# A minibinder on the strand and helix of 3-dehydroquinate dehydratase

On one face of bacterial 3-dehydroquinate dehydratase, a beta strand runs beside a helix, with loops at either end. The strand offers backbone hydrogen bonds, and the surface around it mixes phenylalanines with acidic and polar side chains. Our 63-residue minibinder covers this patch.

Target sequence: MPHILILNGPNLNRLGKREPDVYGTDTLTDLEQRLFQFAEGIQTELTFFQSNHEGDLIDALHEAEEQYDGIVLNPGAFSHYSYALRDAVAAISIPVIEVHLSNPHAREEFRHRSVIAPVARGQITGLGFEGYKLAISYFMNTNNK

Starting binder: REEDRAFSFSIDPDYEDGPYWRTMSFEKLPDDDDDDYERYRVRYRIRQGDREEEREREYRRRR

Predicted structure:
């Protein structure tokens, strides 16, 4: 049975409390509940980890290599400048899909580049919670090989 | 079916207490006699610091 790790980086623990015009009013718990329902229907195991700390995300990536079939990573702002996180993604053999709730190209200039994207399997942006479901579906469709 | 209301089962993290893990996992249970169903146990866990909580239920799926 496939097992997918969902890593949520900094400030995602505040989802639903600020910037409703950008992210809406749903919380991180709302996301997790929706993804649990989706994954139960297709019999995929899910683990979520959220941290505001770069080192915690790096350690989670390193530890994941023998435990998971795919990783969905929303690195928050670390996407734009964390070469340490980029190196952690590049160092593991498990495919990583980078996800963002909003479209970073419609926001501040510094968000227009991702240092994670070049070492990720793919990137999904601007599709809200649906982006996570699409990433999970990708892993389910390719993991059968 | 959609009768399982796993999504009403929620153990929220304390967002100010630092990092947390949340897991949904499955265990296939032994088949019953000539039943057309597969049986599973679904477990939901949260871990944050020293806090750890878990709930579970059995779930059936037609073959």
């Amino acid at each position: 049975m496939p097992h997918i790790l969902i890593l949520n980086g900094p400030n995602l623990n505040r989802l639903g409390k600020r910037e409703p015009d950008v992210y809406g009013t749903d919380t991180l718990t709302d996301l997790e509940q929706r993804l649990f329902q989706f994954a139960e229907g297709i019999q995929t195991e899910l683990t979520f980890f959220q941290s505001n700390h770069e080192g915690d995300l790096i350690d989670a990536l390193h530890e994941a290599e023998e435990q998971y079939d795919g990783i969905v990573l929303n690195p928050g702002a670390f996407s734009h400048y964390s070469y340490a996180l980029r190196d952690a993604v590049a160092a593991i053999s498990i495919p990583v899909i980078e996800v963002h709730l909003s479209n970073p190209h419609a926001r501040e200039e510094f968000r227009h580049r991702s240092v994670i994207a070049p070492v990720a399997r793919g990137q999904i942006t601007g599709l809200g919670f649906e982006g996570y479901k699409l990433a999970i579906s990708y892993f389910m469709n390719t993991n059968n090989k | 079916r959609e009768e399982d209301r796993a999504f009403s089962f929620s153990i929220d993290p304390d967002y100010e207490d630092g990092p947390y893990w949340r897991t949904m996992s499955f265990e296939k249970l032994p088949d019953d006699d000539d039943d057309d169903y597969e049986r599973y146990r679904v477990r939901y866990r949260i871990r944050q610091g020293d806090r750890e909580e878990e709930r579970e239920r059995e779930y059936r799926r037609r073959r």

The binder's first strand pairs with the target's: binder Tyr20, Arg22 and Met24 make backbone hydrogen bonds with target Gln50, Phe48 and Leu46, respectively. Each round alters the parent, the best design so far, and is compared with it. All structures and outcomes here are computed, and none has been confirmed by experiment.

## The middle of the paired strand and a helix-facing loop

Round 1 changes binder threonine 23 to leucine, and predicted binding is much weaker. In the parent, Thr23 hydrogen-bonds to target Thr47. Leucine has no hydroxyl for that bond, which may matter, but the variant cannot be placed reliably on the target, so its contacts are unknown.

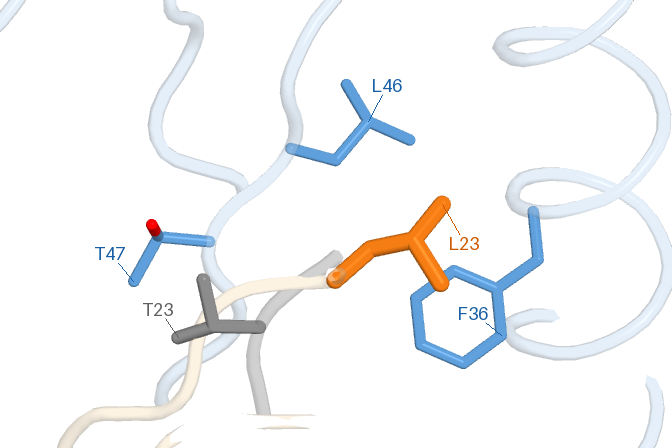
Threonine 23 to leucine, with the old side chain in gray, the new one in orange, and target Phe36, Leu46 and Thr47 in blue. In every panel, a dashed line is a polar contact in that particular model; a bond that most other predictions lack is treated as absent in the text.

If you instead change threonine 23 to asparagine, as round 2 does, modelled binding drops sharply. Again no trustworthy pose emerges, so polarity alone seems insufficient. Threonine combines a hydroxyl with a beta-branched shape that suits strands, and both replacements lack these features. Thr23 stays.

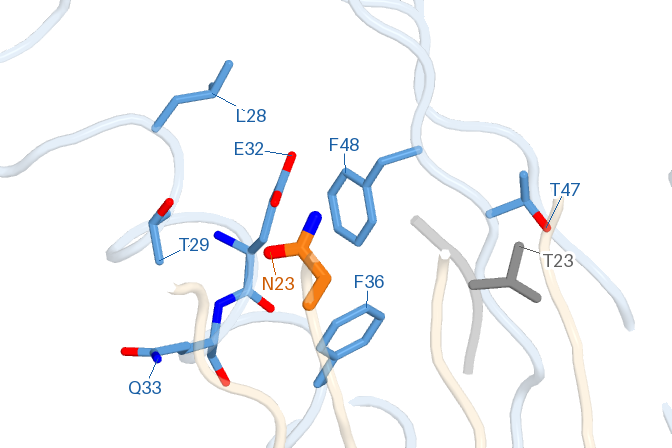
Threonine 23 to asparagine, with the variant laid onto the parent's pose near target Glu32, Phe36, Thr47 and Phe48.

In round 3, phenylalanine 7 to tyrosine is roughly neutral for predicted binding. From a binder loop, Phe7 rests against Phe36 and Gln37 of the target helix. Tyrosine keeps only the Gln37 contact, and its hydroxyl gains no hydrogen bond to the target. Either ring appears acceptable, and the starting design remains the parent.

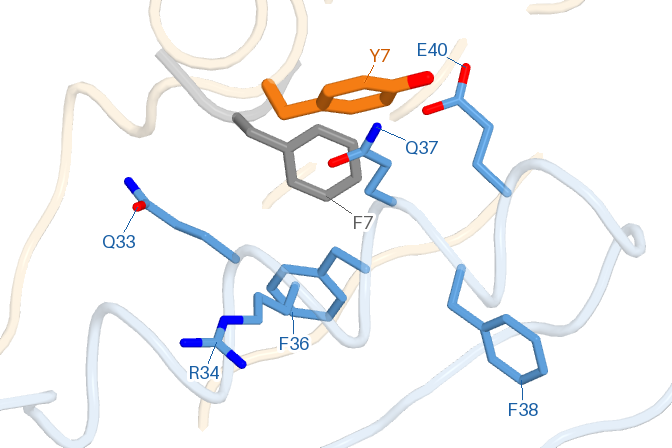
Phenylalanine 7 to tyrosine, beside target Gln33, Phe36, Gln37 and Glu40.

## The glutamates along the paired strand

With serine 25 to arginine engineered into the binder in round 4, the target is expected to find it a tighter partner. Ser25, on the first strand, simply lies against target Glu45. Arginine keeps that contact, adds a salt bridge to the same glutamate and reaches target His3.

Elsewhere, binder Glu16 gains a salt bridge with target Arg14, while some packing is lost, including binder Phe7 on target Phe36. The charge pairing probably outweighs those losses. Arg25 is carried forward.

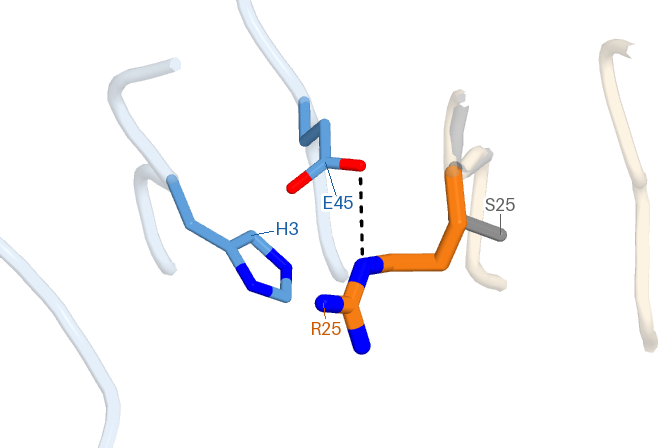
Serine 25 to arginine, with target His3 and Glu45.

After round 5, arginine 22 to leucine, the modelled interface is plausibly more stable. Binder Arg22 forms a salt bridge with target Glu32 and touches target Phe36 and Phe48. Leucine gives up the bridge, sits against Glu32 and Phe36, and preserves the backbone bond to Phe48.

A compact nonpolar side chain may suit the neighboring phenylalanine better, and salt bridges exposed to water are often worth little. Leu22 joins Arg25 in the parent.

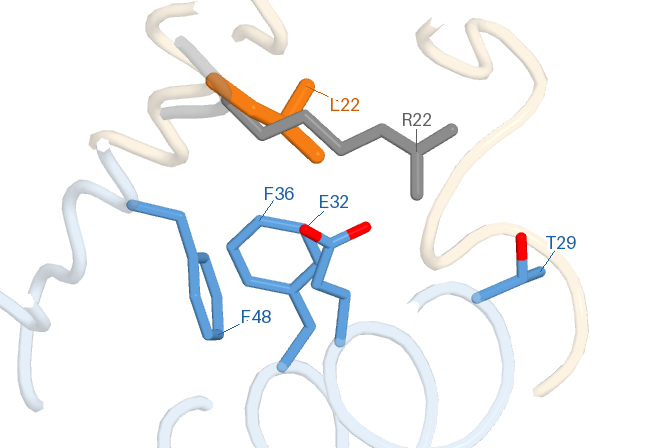
Arginine 22 to leucine, among target Thr29, Glu32, Phe36 and Phe48.

## The loop leading into the strand

Introducing tyrosine 15 to proline in round 6 greatly decreases predicted affinity. Binder Tyr15 nestles against target Asn13, Leu28 and Thr29, hydrogen-bonds to target Thr29 and Glu32, and bonds to Asn13 through its backbone. Proline retains only the packing on Asn13. With no aromatic ring, hydroxyl or backbone NH, it probably cannot support this network, and Tyr15 is kept.

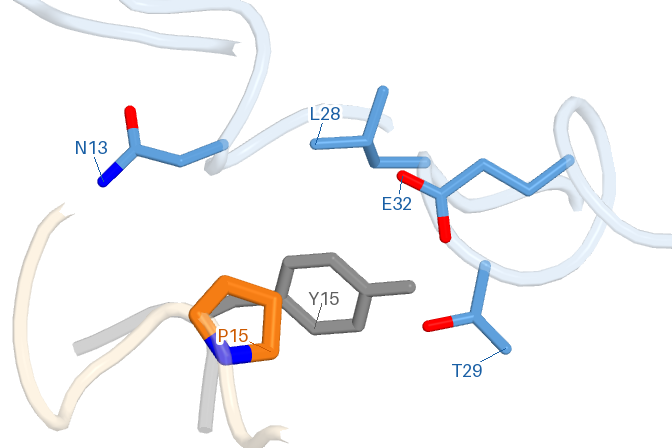
Tyrosine 15 to proline, facing target Asn13, Leu28, Thr29 and Glu32.

Computed binding after round 7, proline 19 to aspartate, is weaker. Binder Pro19 leans on target Phe49 and Ser51. Aspartate trades those contacts for a backbone hydrogen bond with target Gln50 and brings its negative charge close to target Asp56. Binder Tyr15 also loses part of its network. Repulsion and lost packing likely cost more than the new bond returns, so the parent stands.

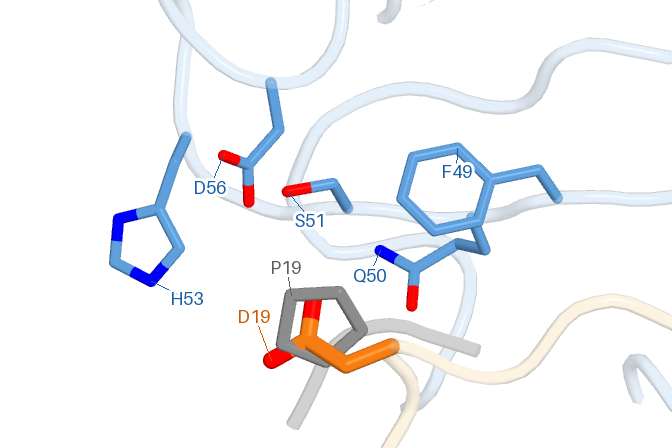
Proline 19 to aspartate, near target Phe49, Gln50, Ser51 and Asp56.

## Both faces of the strand and its far end

If you make round 8's changes, tryptophan 21 to arginine and methionine 24 to isoleucine, predicted binding falls steeply. Binder Trp21 covers target Thr47, Phe49 and Ala60. Arginine loses Ala60 but gains a salt bridge with target Glu63 and a hydrogen bond to target Tyr68.

On the strand's other face, Ile24 keeps methionine's contact with target Phe36 but misses Ala39, and binder Phe26 loses its backbone bond to target Glu45. The new polar contacts apparently fail to compensate, though this round cannot divide the blame. Neither change is kept.

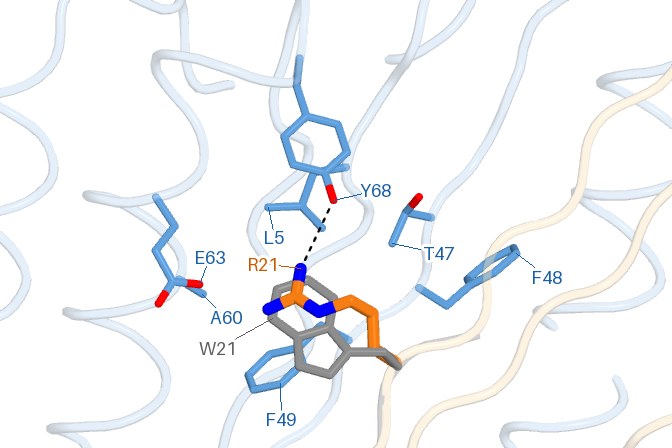
Tryptophan 21 to arginine, with target Thr47, Phe49, Ala60, Glu63 and Tyr68.

Round 9 pairs phenylalanine 26 to isoleucine with tyrosine 40 to methionine, a combination favorable for modelled binding. Like Phe26, binder Ile26 touches target Met1 and Glu40 and makes a backbone bond to target Glu45. It exchanges packing on target Thr44 for Gln43 and Glu45.

On the binder's second strand, Met40 only grazes target Gln43, to which Tyr40 was hydrogen-bonded, and binder Tyr59 now bonds to that glutamine. Isoleucine may fit the strand's end better, but neither change is tested alone. Both enter the parent.

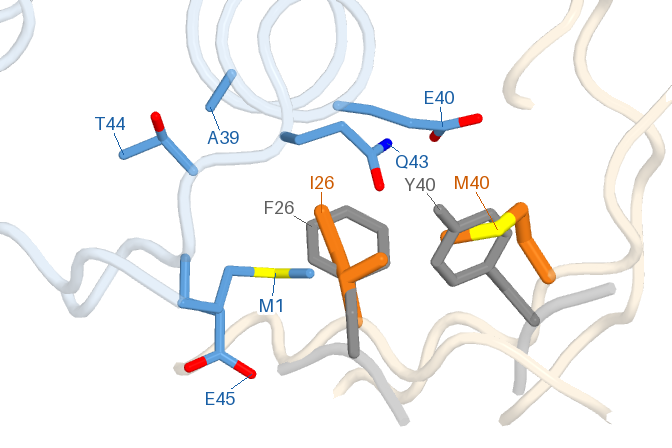
Phenylalanine 26 to isoleucine and tyrosine 40 to methionine, around target Met1, Glu40, Gln43 and Glu45.

When round 10 builds in alanine 6 to proline and methionine 24 to isoleucine, the target is predicted to find the binder a far looser partner. Binder position 6 lies in a loop and has no lasting target contact with either side chain. Ile24 gains target Phe48 but loses methionine's contacts with target Ala39 and Glu40. Shorter reach along the helix could contribute, as could a loop constrained by proline. The pair is dropped.

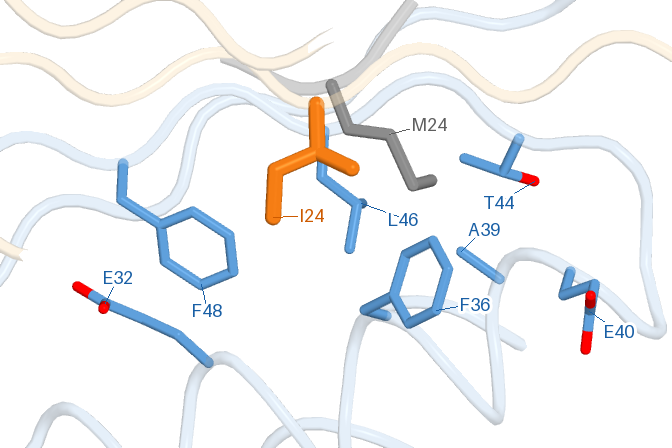
Methionine 24 to isoleucine, amid target Phe36, Ala39, Glu40, Leu46 and Phe48.

## The binder's periphery and the central strand

In round 11, the computed interface after glutamate 2 to isoleucine is plausibly less stable. Neither side chain makes a steady target contact from this loop near the binder's N terminus. Binder Met24 slips away from target Ala39 and Glu40, but the contacts do not explain why. Glu2 stays.

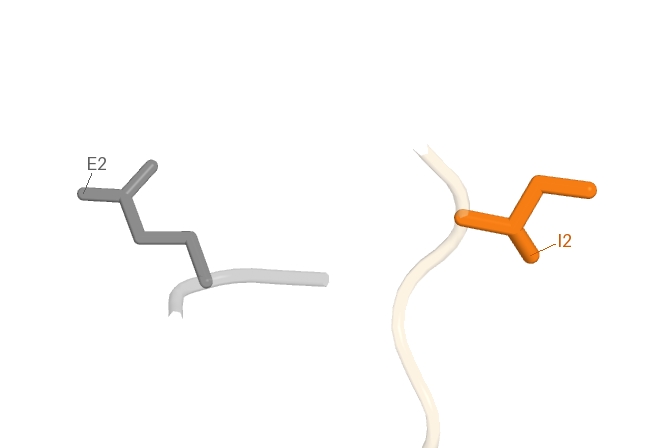
Glutamate 2 to isoleucine, with the parent laid onto the new pose and no target residue near enough to draw.

Introducing tyrosine 20 to methionine and arginine 25 to valine in round 12 sharply lowers predicted affinity. In the parent, Tyr20 lies against target Leu28, Glu32 and Gln50 and hydrogen-bonds to Glu32, while Arg25 pairs with target Glu45. The variant has no dependable pose. Removing polar anchors toward both ends of the strand is a possible cause, with each one's share unknown. The parent is retained.

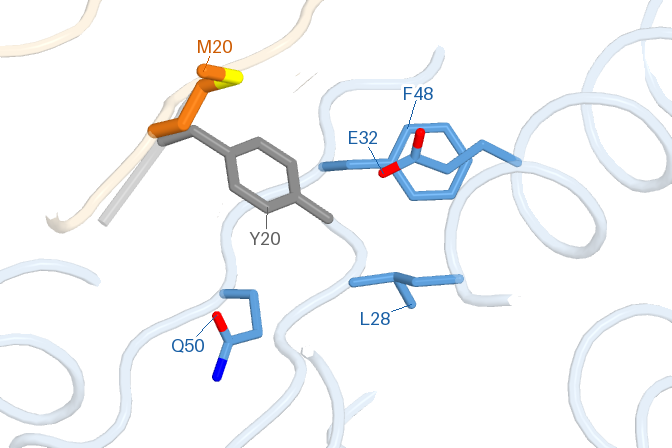
Tyrosine 20 to methionine, by target Leu28, Glu32, Phe48 and Gln50.

Binding after round 13, arginine 61 to leucine, is predicted to be much weaker. From the binder's third strand, Arg61 touches target Gln43, whereas leucine finds no consistent partner. Packing also lapses between binder Tyr15 and target Asn13, and between binder Met24 and target Ala39. The modest local contact hardly explains so large an effect, which may be indirect. Arg61 remains.

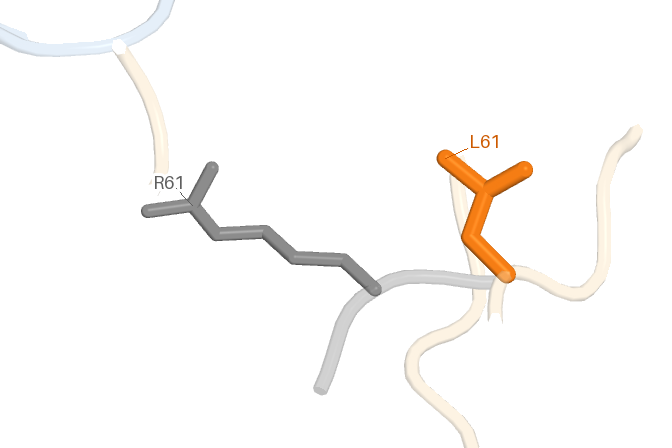
Arginine 61 to leucine, with the parent laid onto the new pose and no target residue within drawing range.

## Along the target helix

If you change methionine 24 to isoleucine alone, as in round 14, expected binding goes down. The backbone bond to target Leu46 and the contact with target Phe36 survive, but those with Ala39 and Glu40 vanish. Every Ile24 variant loses target Ala39, suggesting that methionine's long, flexible chain reaches where isoleucine cannot.

The drop is smaller than in round 10, which shares this parent, so Pro6 probably adds a cost there. Met24 is kept.

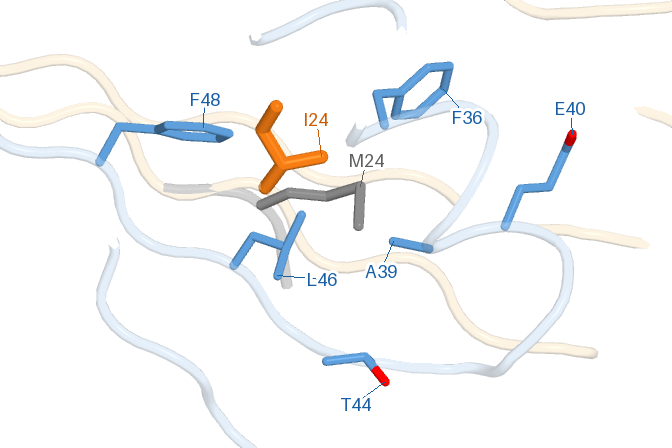
Methionine 24 to isoleucine, beside target Phe36, Ala39, Glu40 and Leu46.

In round 15, alanine 6 to arginine together with isoleucine 26 to serine is unfavorable for predicted binding. Binder position 6 still makes no steady target contact. Where Ile26 fits against target Met1, Glu40, Gln43 and Glu45, the small serine only brushes Met1 and Glu40. Lost packing is a likely explanation, though an effect of Arg6 cannot be excluded. Neither change goes forward.

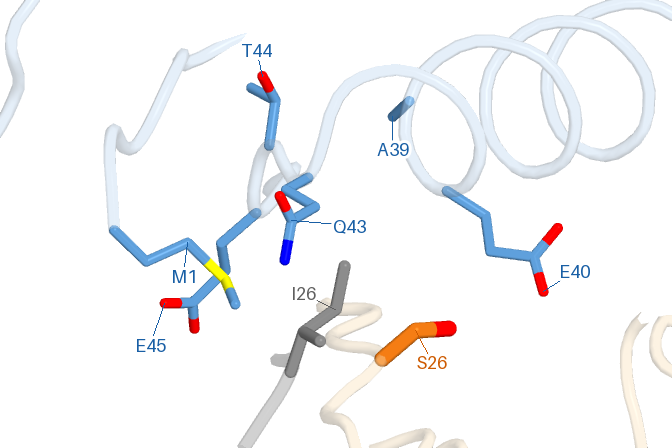
Isoleucine 26 to serine, with target Met1, Glu40, Gln43 and Glu45.

With phenylalanine 7 to serine engineered in for round 16, the target is expected to find the binder a much looser partner. In this parent, Phe7 lies on target Gln33 and Gln37, and serine holds neither. Binder Met24 also loses target Ala39 and Glu40. Since tyrosine is tolerated in round 3, a large ring seems to help seat this loop on the helix. The parent keeps Phe7.

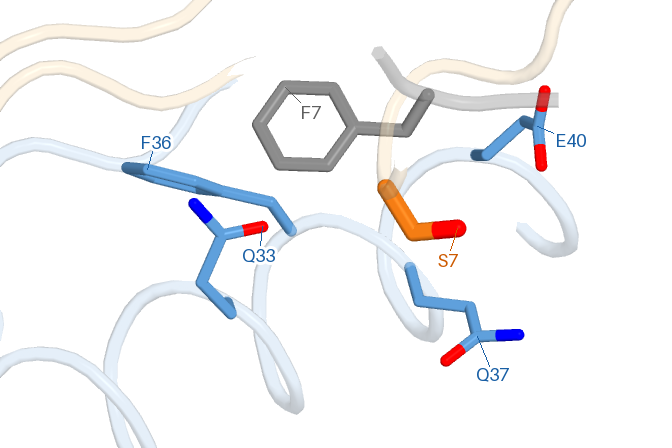
Phenylalanine 7 to serine, opposite target Gln33, Phe36, Gln37 and Glu40.

## The whole interface

The best design overall comes from round 9 and is predicted to bind far better than the start. It carries arginine 22 to leucine, serine 25 to arginine, phenylalanine 26 to isoleucine and tyrosine 40 to methionine.

Final binder: REEDRAFSFSIDPDYEDGPYWLTMRIEKLPDDDDDDYERMRVRYRIRQGDREEEREREYRRRR

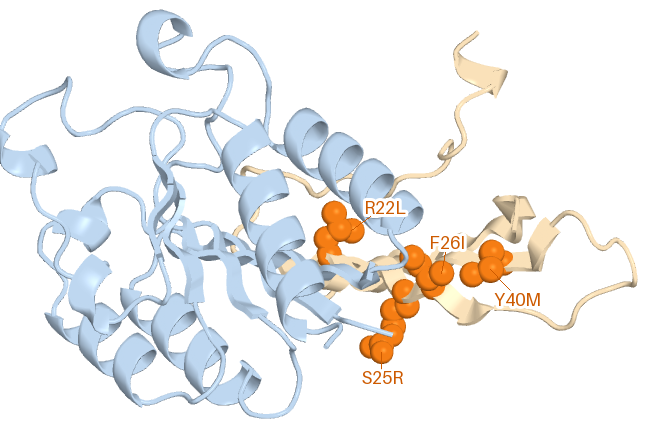
The final complex, with the target in pale blue, the binder in pale orange and the side chains that differ from the start as orange spheres.

For this target, the predictions favor a binder strand paired with target Leu46, Phe48 and Gln50, with side chains matched to each face. Toward the helix, they favor nonpolar packing: binder Leu22 on target Phe36, a long Met24 reaching target Ala39, and Ile26 (tested alongside Met40) at the strand's end. On the other face, they favor binder Thr23 opposite target Thr47 and a positive Arg25 opposite target Glu45.

Around the strand, the preferred designs keep an aromatic ring at binder position 7, the hydrogen-bonding Tyr15, and Pro19 against target Phe49. They also keep binder Tyr20 and Trp21, although each is only replaced as part of a pair.

The predictions argue against a negative charge near target Asp56, isoleucine at binder position 24, and swapping large packing side chains for small ones. They also advise care at the periphery, where replacing binder Glu2 or Arg61 with a hydrophobic residue weakens modelled binding despite little or no direct contact with the target.